Designing an antibody Fv against the HicA toxin

The target is the HicA toxin from Corynebacterium: MTRGFPTCSYKKIERIVRKYAGDPLRCNGSHCTYESPLNGKRFTLPKRAKDFKTHTVRKILVKDLGLSVEQAIQEVS

The starting Fv, numbered sequentially along each chain: VH: QVQLVQSGAEVKKPGASVKVSCKASGYTSDDYTVNWMRQAPGQGLEWMGWIDSQDLSTTYADKFQGRVTFTLDTSISTAYMELSRLRSDDTAVYYCARTEDDVDDDELTTIWGQGTLVTVSS VL: DVVMTQSPLSLPVTLGQPASISCRSSQSLSNEGINAVVHWYLQKPGQSPQLLIYEVPYRASGVPDRFSGSGSGTDFTLKISRVEAEDVGVYYCMQDSVTPNTFGQGTKLEIK

Here is the predicted structure of the unmutated complex.
Amino acid sequence: MTRGFPTCSYKKIERIVRKYAGDPLRCNGSHCTYESPLNGKRFTLPKRAKDFKTHTVRKILVKDLGLSVEQAIQEVS
Amino acid sequence: QVQLVQSGAEVKKPGASVKVSCKASGYTSDDYTVNWMRQAPGQGLEWMGWIDSQDLSTTYADKFQGRVTFTLDTSISTAYMELSRLRSDDTAVYYCARTEDDVDDDELTTIWGQGTLVTVSS
Amino acid sequence: DVVMTQSPLSLPVTLGQPASISCRSSQSLSNEGINAVVHWYLQKPGQSPQLLIYEVPYRASGVPDRFSGSGSGTDFTLKISRVEAEDVGVYYCMQDSVTPNTFGQGTKLEIK
């Protein structure tokens, strides 16, 4: 299993997360909490100006949101 | 202060098994990966595989498939590596390494245990 | 399995001078839209390895900025801008892109 991933902006990650999880349950400052219907997990997405590093993109999209690796790569491409 | 403390050195005869423990302290995350490596005397590092804390899935290097088992007791933050049917060329220092993602800081951290010498001799 | 080939295997360096270590993979570790996952470790004499660079080019927390990693595809480089006495040890690259993970042979850095 290849663990490589692209980097990604907050804006693009937010778009992907909203596509699958909808609106956040709540936001506290720069942190918005989502609940994914794919795996039932709640997770927090921090707003930021710098792009996320590859490991963080993978963590958010695959581990937290519940996309397959293939789905996640397609979404960020 | 985060650290990994491994069990003590072991001397085994060929054909036996060994189980090395790796206890984490100072960590609060429940989402991490524990990798296992070994290093024969005077040689380089060799990857043996990993275990994921979330689903307890394991991946083993082909060379060890069938002889190695990784387990994880999350209640005591302890990972285990068991290697069976030992032979003299299994003599090595065995290391665990724990990796975590910090989404808030966009950082990846990896800490290694101190190593466990396993000597296999007749 | 992906073979990671390091060069040089032995690297004597004068204090204060730069050092460069190469790591080459037997197949490309990056594709369009997929970054290679390569890490660099230092094992100081008598110690466990420690992470220097993760998922090139990212420097691990607490690692001095004189260390930098770069590369993609098949070619990866670790650079030390100014070698210090505490940098002595064996440097390893490891690819984490294709299972099973594989290490390079190691590069022993010594002060001459």

Every structure and binding outcome here comes from prediction, and none has been measured.

1. What does VL N35V do in CDR-L1? Asn35 hydrogen-bonds to the backbone of target Phe5 and rests against Thr54. Predicted binding stays about level, so the starting design remains the running best. Valine contacts target Gly4 and Phe5 and forms a backbone hydrogen bond with Gly4, perhaps an even trade.

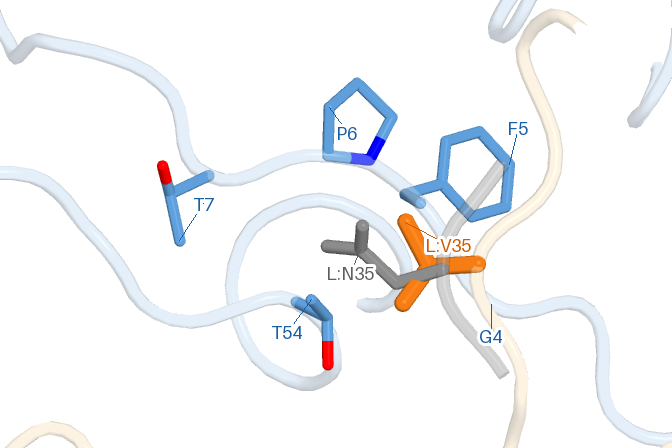
VL N35V near target Gly4, Phe5 and Thr54, with the old side chain gray, the new one orange and target residues blue. Dashes in these pictures mark polar contacts in a single prediction; some don't hold up in repeat predictions, and the text doesn't count them.

2. How does VL E55Q fare in CDR-L2? Glu55 forms a salt bridge with target Arg58 and hydrogen-bonds to Thr54 and the His55 backbone. The edit is predicted to diminish binding. The mutant cannot be placed reliably, but neutral glutamine would forfeit the salt bridge, a plausible cause.

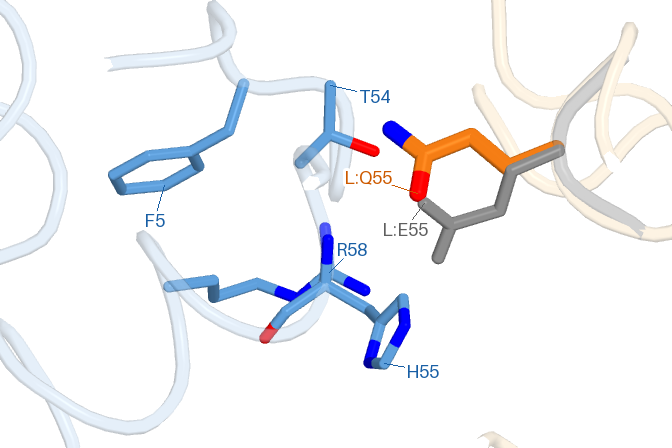
VL E55Q, overlaid on the earlier pose, near target Thr54, His55 and Arg58.

3. What about VH D106T in CDR-H3? Asp106 pairs with target Arg48, lies against Phe52 and hydrogen-bonds to Lys53 and Thr56. Predicted binding diminishes sharply. No trustworthy pose emerges, though uncharged, branched threonine probably cannot sustain this polar network.

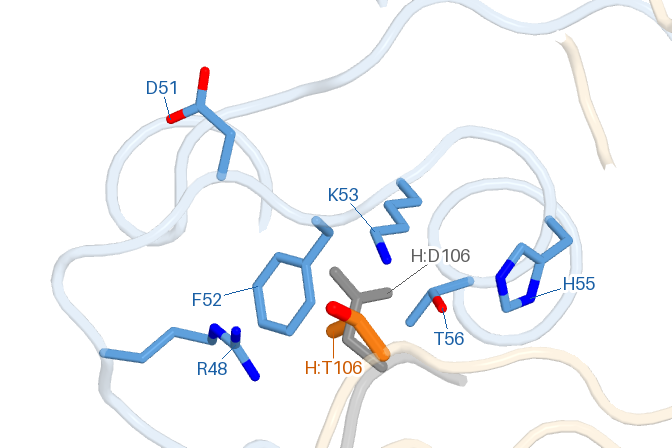
VH D106T among target Arg48, Phe52, Lys53 and Thr56.

4. Does lengthening an acid with VH D104E matter? Asp104, also in CDR-H3, hydrogen-bonds to target His31. The edit is predicted to boost binding and joins the running best. Glutamate keeps the bond and also leans on His31, suggesting that its extra methylene allows a closer fit.

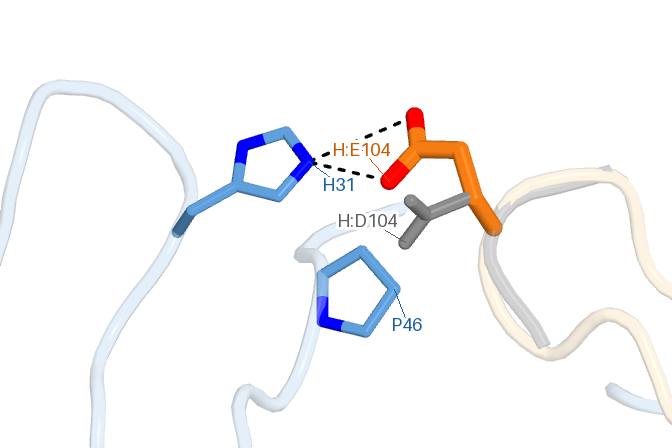
VH D104E beside target His31 and Pro46.

5. What happens next door with VH V103T? Val103 nestles among target Pro46, Thr56, Lys59 and Ile60. This mutant is predicted to diminish binding. Threonine loses the Lys59 contact and, although similar in shape, likely pays for putting a hydroxyl against largely nonpolar surfaces.

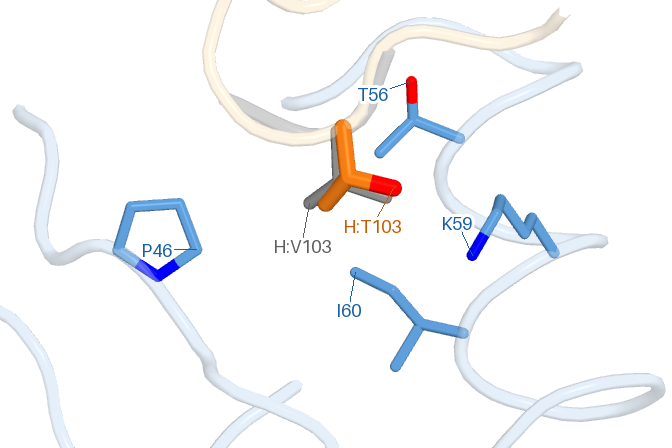
VH V103T among target Pro46, Thr56, Lys59 and Ile60.

6. How does CDR-H3 respond to VH D101W? Asp101 hydrogen-bonds to target His55 and touches Lys59. Binding is predicted to diminish. Tryptophan contacts target His55, Lys59 and Lys63, and VL gains hydrogen bonds to target Arg3 and Phe5. These apparently cannot offset losing the His55 bond and a negative charge near lysines.

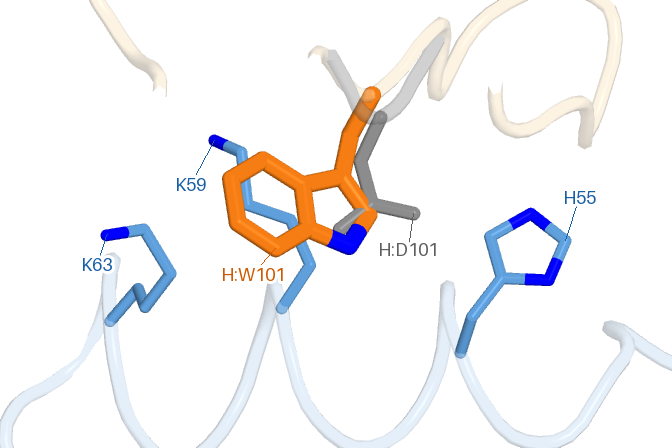
VH D101W near target His55, Lys59 and Lys63.

7. What does the framework edit VL Y54K bring? Tyr54 hydrogen-bonds to target Lys53 and His55 and lies against the histidine. It is an edit predicted to diminish binding greatly. Lysine finds no lasting contact, and its positive charge may be repelled by target Lys53.

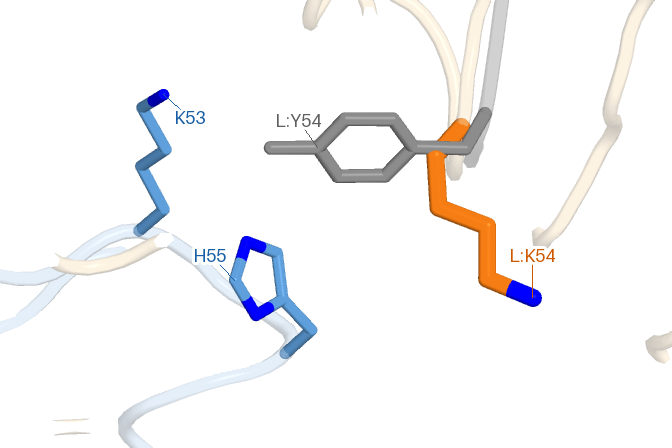
VL Y54K beside target Lys53 and His55.

8. What comes of VL I34F in CDR-L1? In the running best, Ile34 touches only target Ile73. A large boost in binding is predicted, and the edit is carried forward. Phenylalanine spans target Arg3, Gly4, Phe5, Val69 and Ile73, plausibly covering more of this largely nonpolar patch.

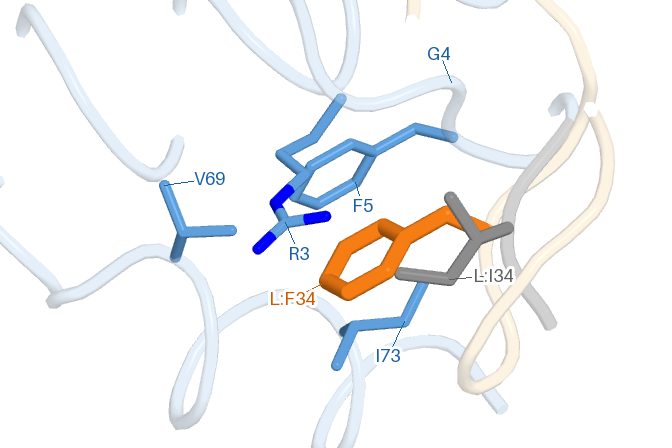
VL I34F among target Arg3, Gly4, Phe5, Val69 and Ile73.

9. Does VH L108Q make a difference in CDR-H3? Leu108 rests against target His55. The mutant is predicted to boost binding and becomes the running best. Glutamine keeps that contact, and VL Tyr58 now meets His55 too. An amide may suit these polar surroundings better, although it shows no new hydrogen bond.

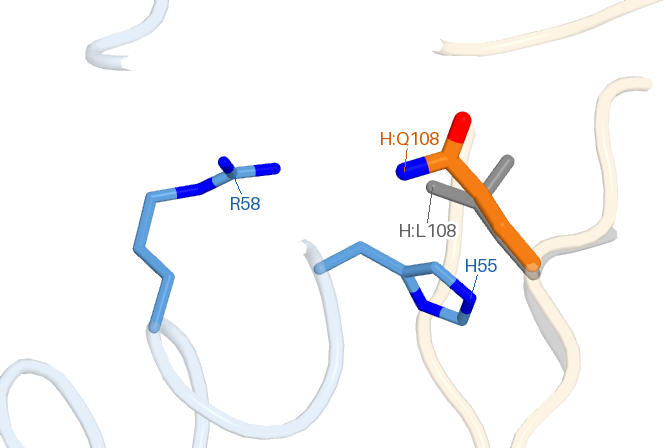
VH L108Q near target His55 and Arg58.

10. What if the framework tyrosine becomes leucine, in VL Y54L? Tyr54 offers hydrogen bonds to target Lys53 and His55. Predicted binding diminishes. Leucine makes no consistent contact, and VH Val103 loses touch with target Lys59. Since a neutral replacement also falls short, tyrosine's reach and hydroxyl probably matter in themselves.

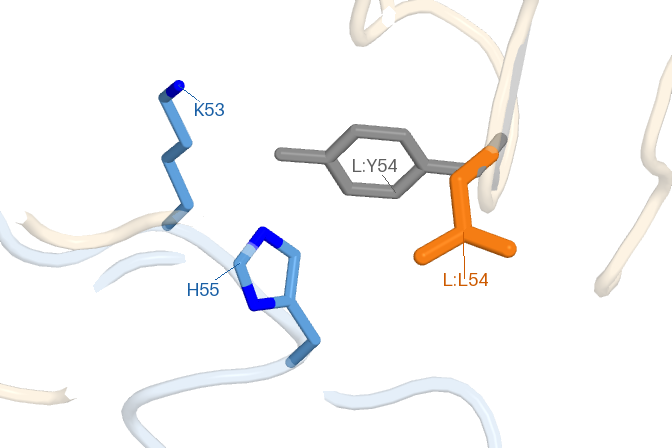
VL Y54L beside target Lys53 and His55.

11. How does VL V98L play out in CDR-L3? Val98 only grazes target Met1. Binding is predicted to stay much the same, and the edit is set aside. Leucine is just as peripheral, which likely explains the result. Elsewhere, target His55 loses some contacts, including its bond to VH Asp101, but gains one to the VH Gln108 backbone.

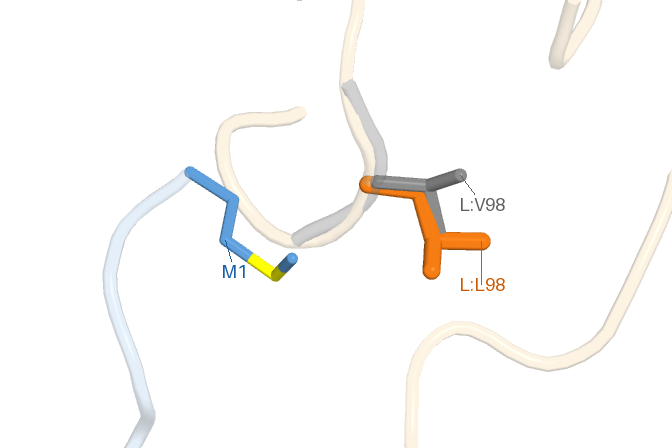
VL V98L next to target Met1.

12. What follows from VL D96L in the same loop? Asp96 hydrogen-bonds to target Thr2 through both side chain and backbone. Predicted binding hardly moves, leaving the running best in place. Leucine retains only the bond between backbones, and VL Phe34 loses contact with target Gly4 and Phe5. The acid appears dispensable.

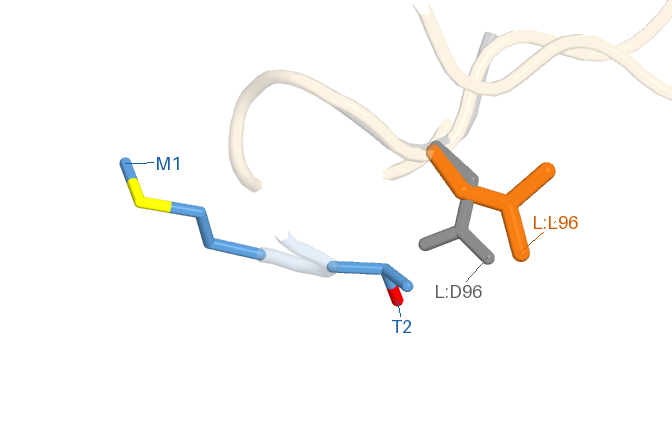
VL D96L near target Met1 and Thr2.

13. What does a smaller residue do in VL F34T? Phe34 covers target Arg3, Gly4, Phe5, Val69 and Ile73. Little change in binding is predicted, so phenylalanine stays. Threonine touches just Gly4 and Phe5, and VL Asn35 loses its backbone bond to Gly4. Broad coverage therefore seems unnecessary, and the contacts do not fully explain why isoleucine does so much worse.

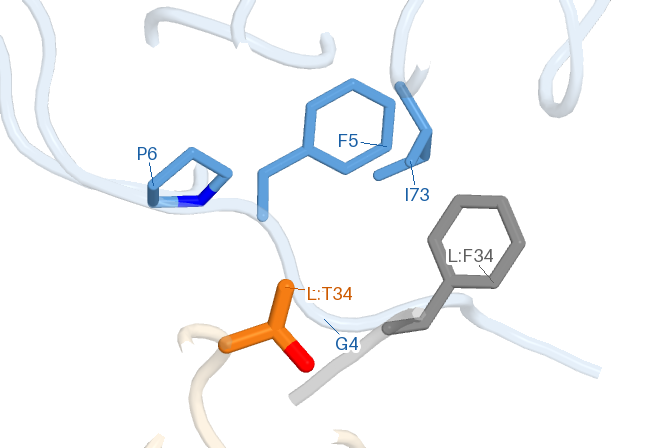
VL F34T, with the old binder overlaid on the new pose, near target Gly4, Phe5 and Ile73.

14. Where does VL Y58Q lead in CDR-L2? Tyr58 lies along target Lys53, Thr54 and His55 and hydrogen-bonds to the Thr54 backbone. The swap is predicted to diminish binding. Glutamine adds a bond to Thr54 but leaves His55, while CDR-H3's hydrogen bonds to the target shift. The ring's flat surface may be worth more than the extra bond.

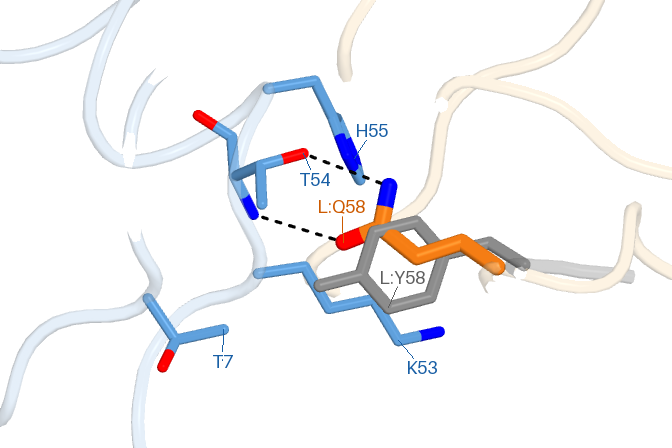
VL Y58Q alongside target Lys53, Thr54 and His55.

15. And an acid there, with VL Y58D? Tyr58 again starts against target Lys53, Thr54 and His55. Diminished binding is the prediction. Aspartate touches only Lys53, and VL Glu55 no longer rests on target His55. A complementary charge apparently cannot replace the ring.

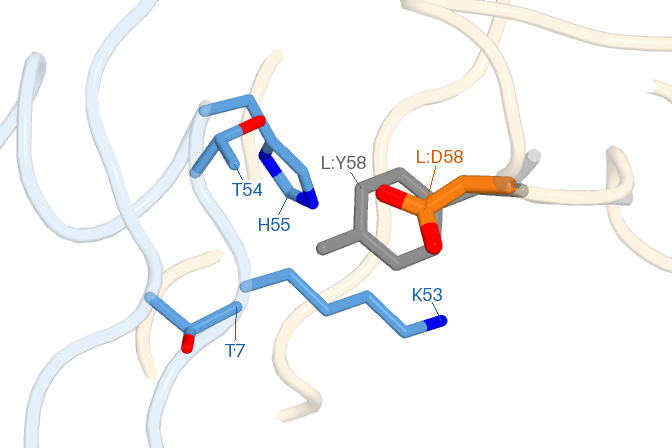
VL Y58D alongside target Lys53, Thr54 and His55.

16. What is the effect of VL D96E? Asp96 holds target Thr2 through hydrogen bonds. Predicted binding is essentially unchanged, and aspartate stays. Glutamate bonds to and rests on Thr2, keeping the backbone link that may be what counts here. VL Phe34 loses target Gly4 and Phe5, and VL Tyr58 loses target His55, so those particular contacts seem expendable.

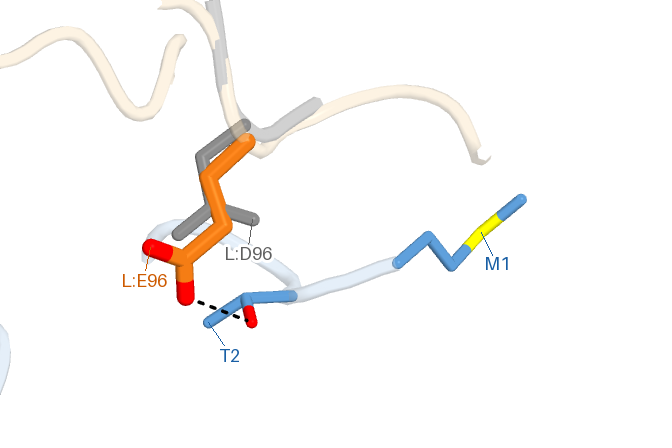
VL D96E near target Met1 and Thr2.

17. What does removing a side chain do in VH D52G? Asp52 in CDR-H2 forms a salt bridge with target Lys63. The mutant is predicted to bind about as well and is not adopted. Glycine has no persistent contact, but VH Asp31 also pairs with Lys63 and may cover the loss.

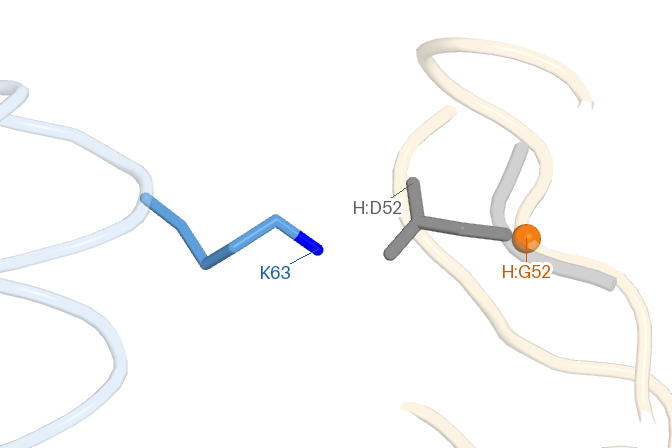
VH D52G beside target Lys63.

18. How does VH D101P compare? Asp101 hydrogen-bonds to target His55 and sits against Lys59. Proline is predicted to diminish binding severely. It keeps only the Lys59 contact. Like tryptophan, it gives up both charge and hydrogen bond, and its rigid ring may also strain CDR-H3.

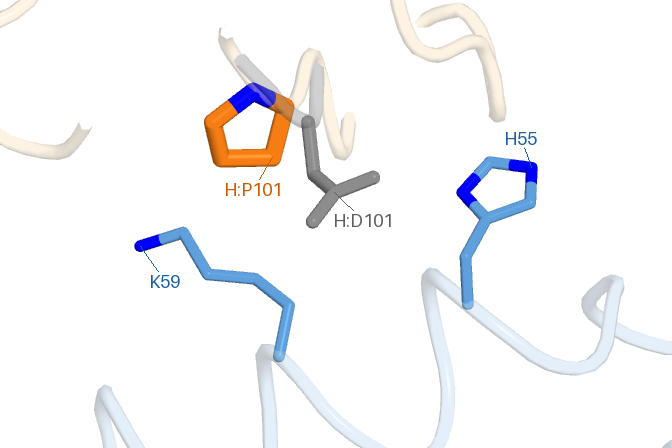
VH D101P near target His55 and Lys59.

The best design overall combines VH D104E/L108Q with VL I34F. Its interface is confidently modelled, and it is predicted to bind far better than the start: VH: QVQLVQSGAEVKKPGASVKVSCKASGYTSDDYTVNWMRQAPGQGLEWMGWIDSQDLSTTYADKFQGRVTFTLDTSISTAYMELSRLRSDDTAVYYCARTEDDVEDDEQTTIWGQGTLVTVSS VL: DVVMTQSPLSLPVTLGQPASISCRSSQSLSNEGFNAVVHWYLQKPGQSPQLLIYEVPYRASGVPDRFSGSGSGTDFTLKISRVEAEDVGVYYCMQDSVTPNTFGQGTKLEIK

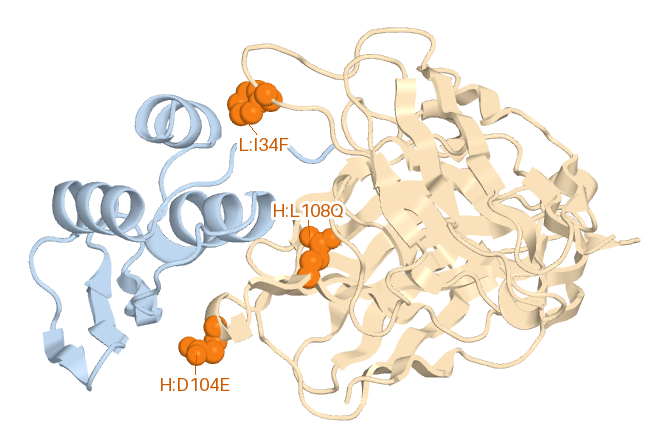
The final complex, with the target pale blue, the binder pale orange and side chains that differ from the start as orange spheres.

Against this target, the predictions favor an acidic CDR-H3 around a small nonpolar anchor. VH Asp106 pairs with target Arg48, VH Asp101 meets target His55, VH Glu104 reaches target His31, and VH Val103 fits against target Pro46 and Ile60. The target stretch from Lys53 to Arg58 is best served by tyrosines at VL 54 and 58, glutamate at VL 55 and glutamine at VH 108. At VL 34, phenylalanine is strongly favored over isoleucine, though threonine does about as well as phenylalanine.

The predictions leave more freedom at VL 35, 96 and 98 and at VH 52. They argue against removing the acids at VH 101, VH 106 or VL 55, making VH 103 polar, or replacing either VL tyrosine. The heaviest predicted penalties come from threonine at VH 106, proline at VH 101 and lysine at VL 54.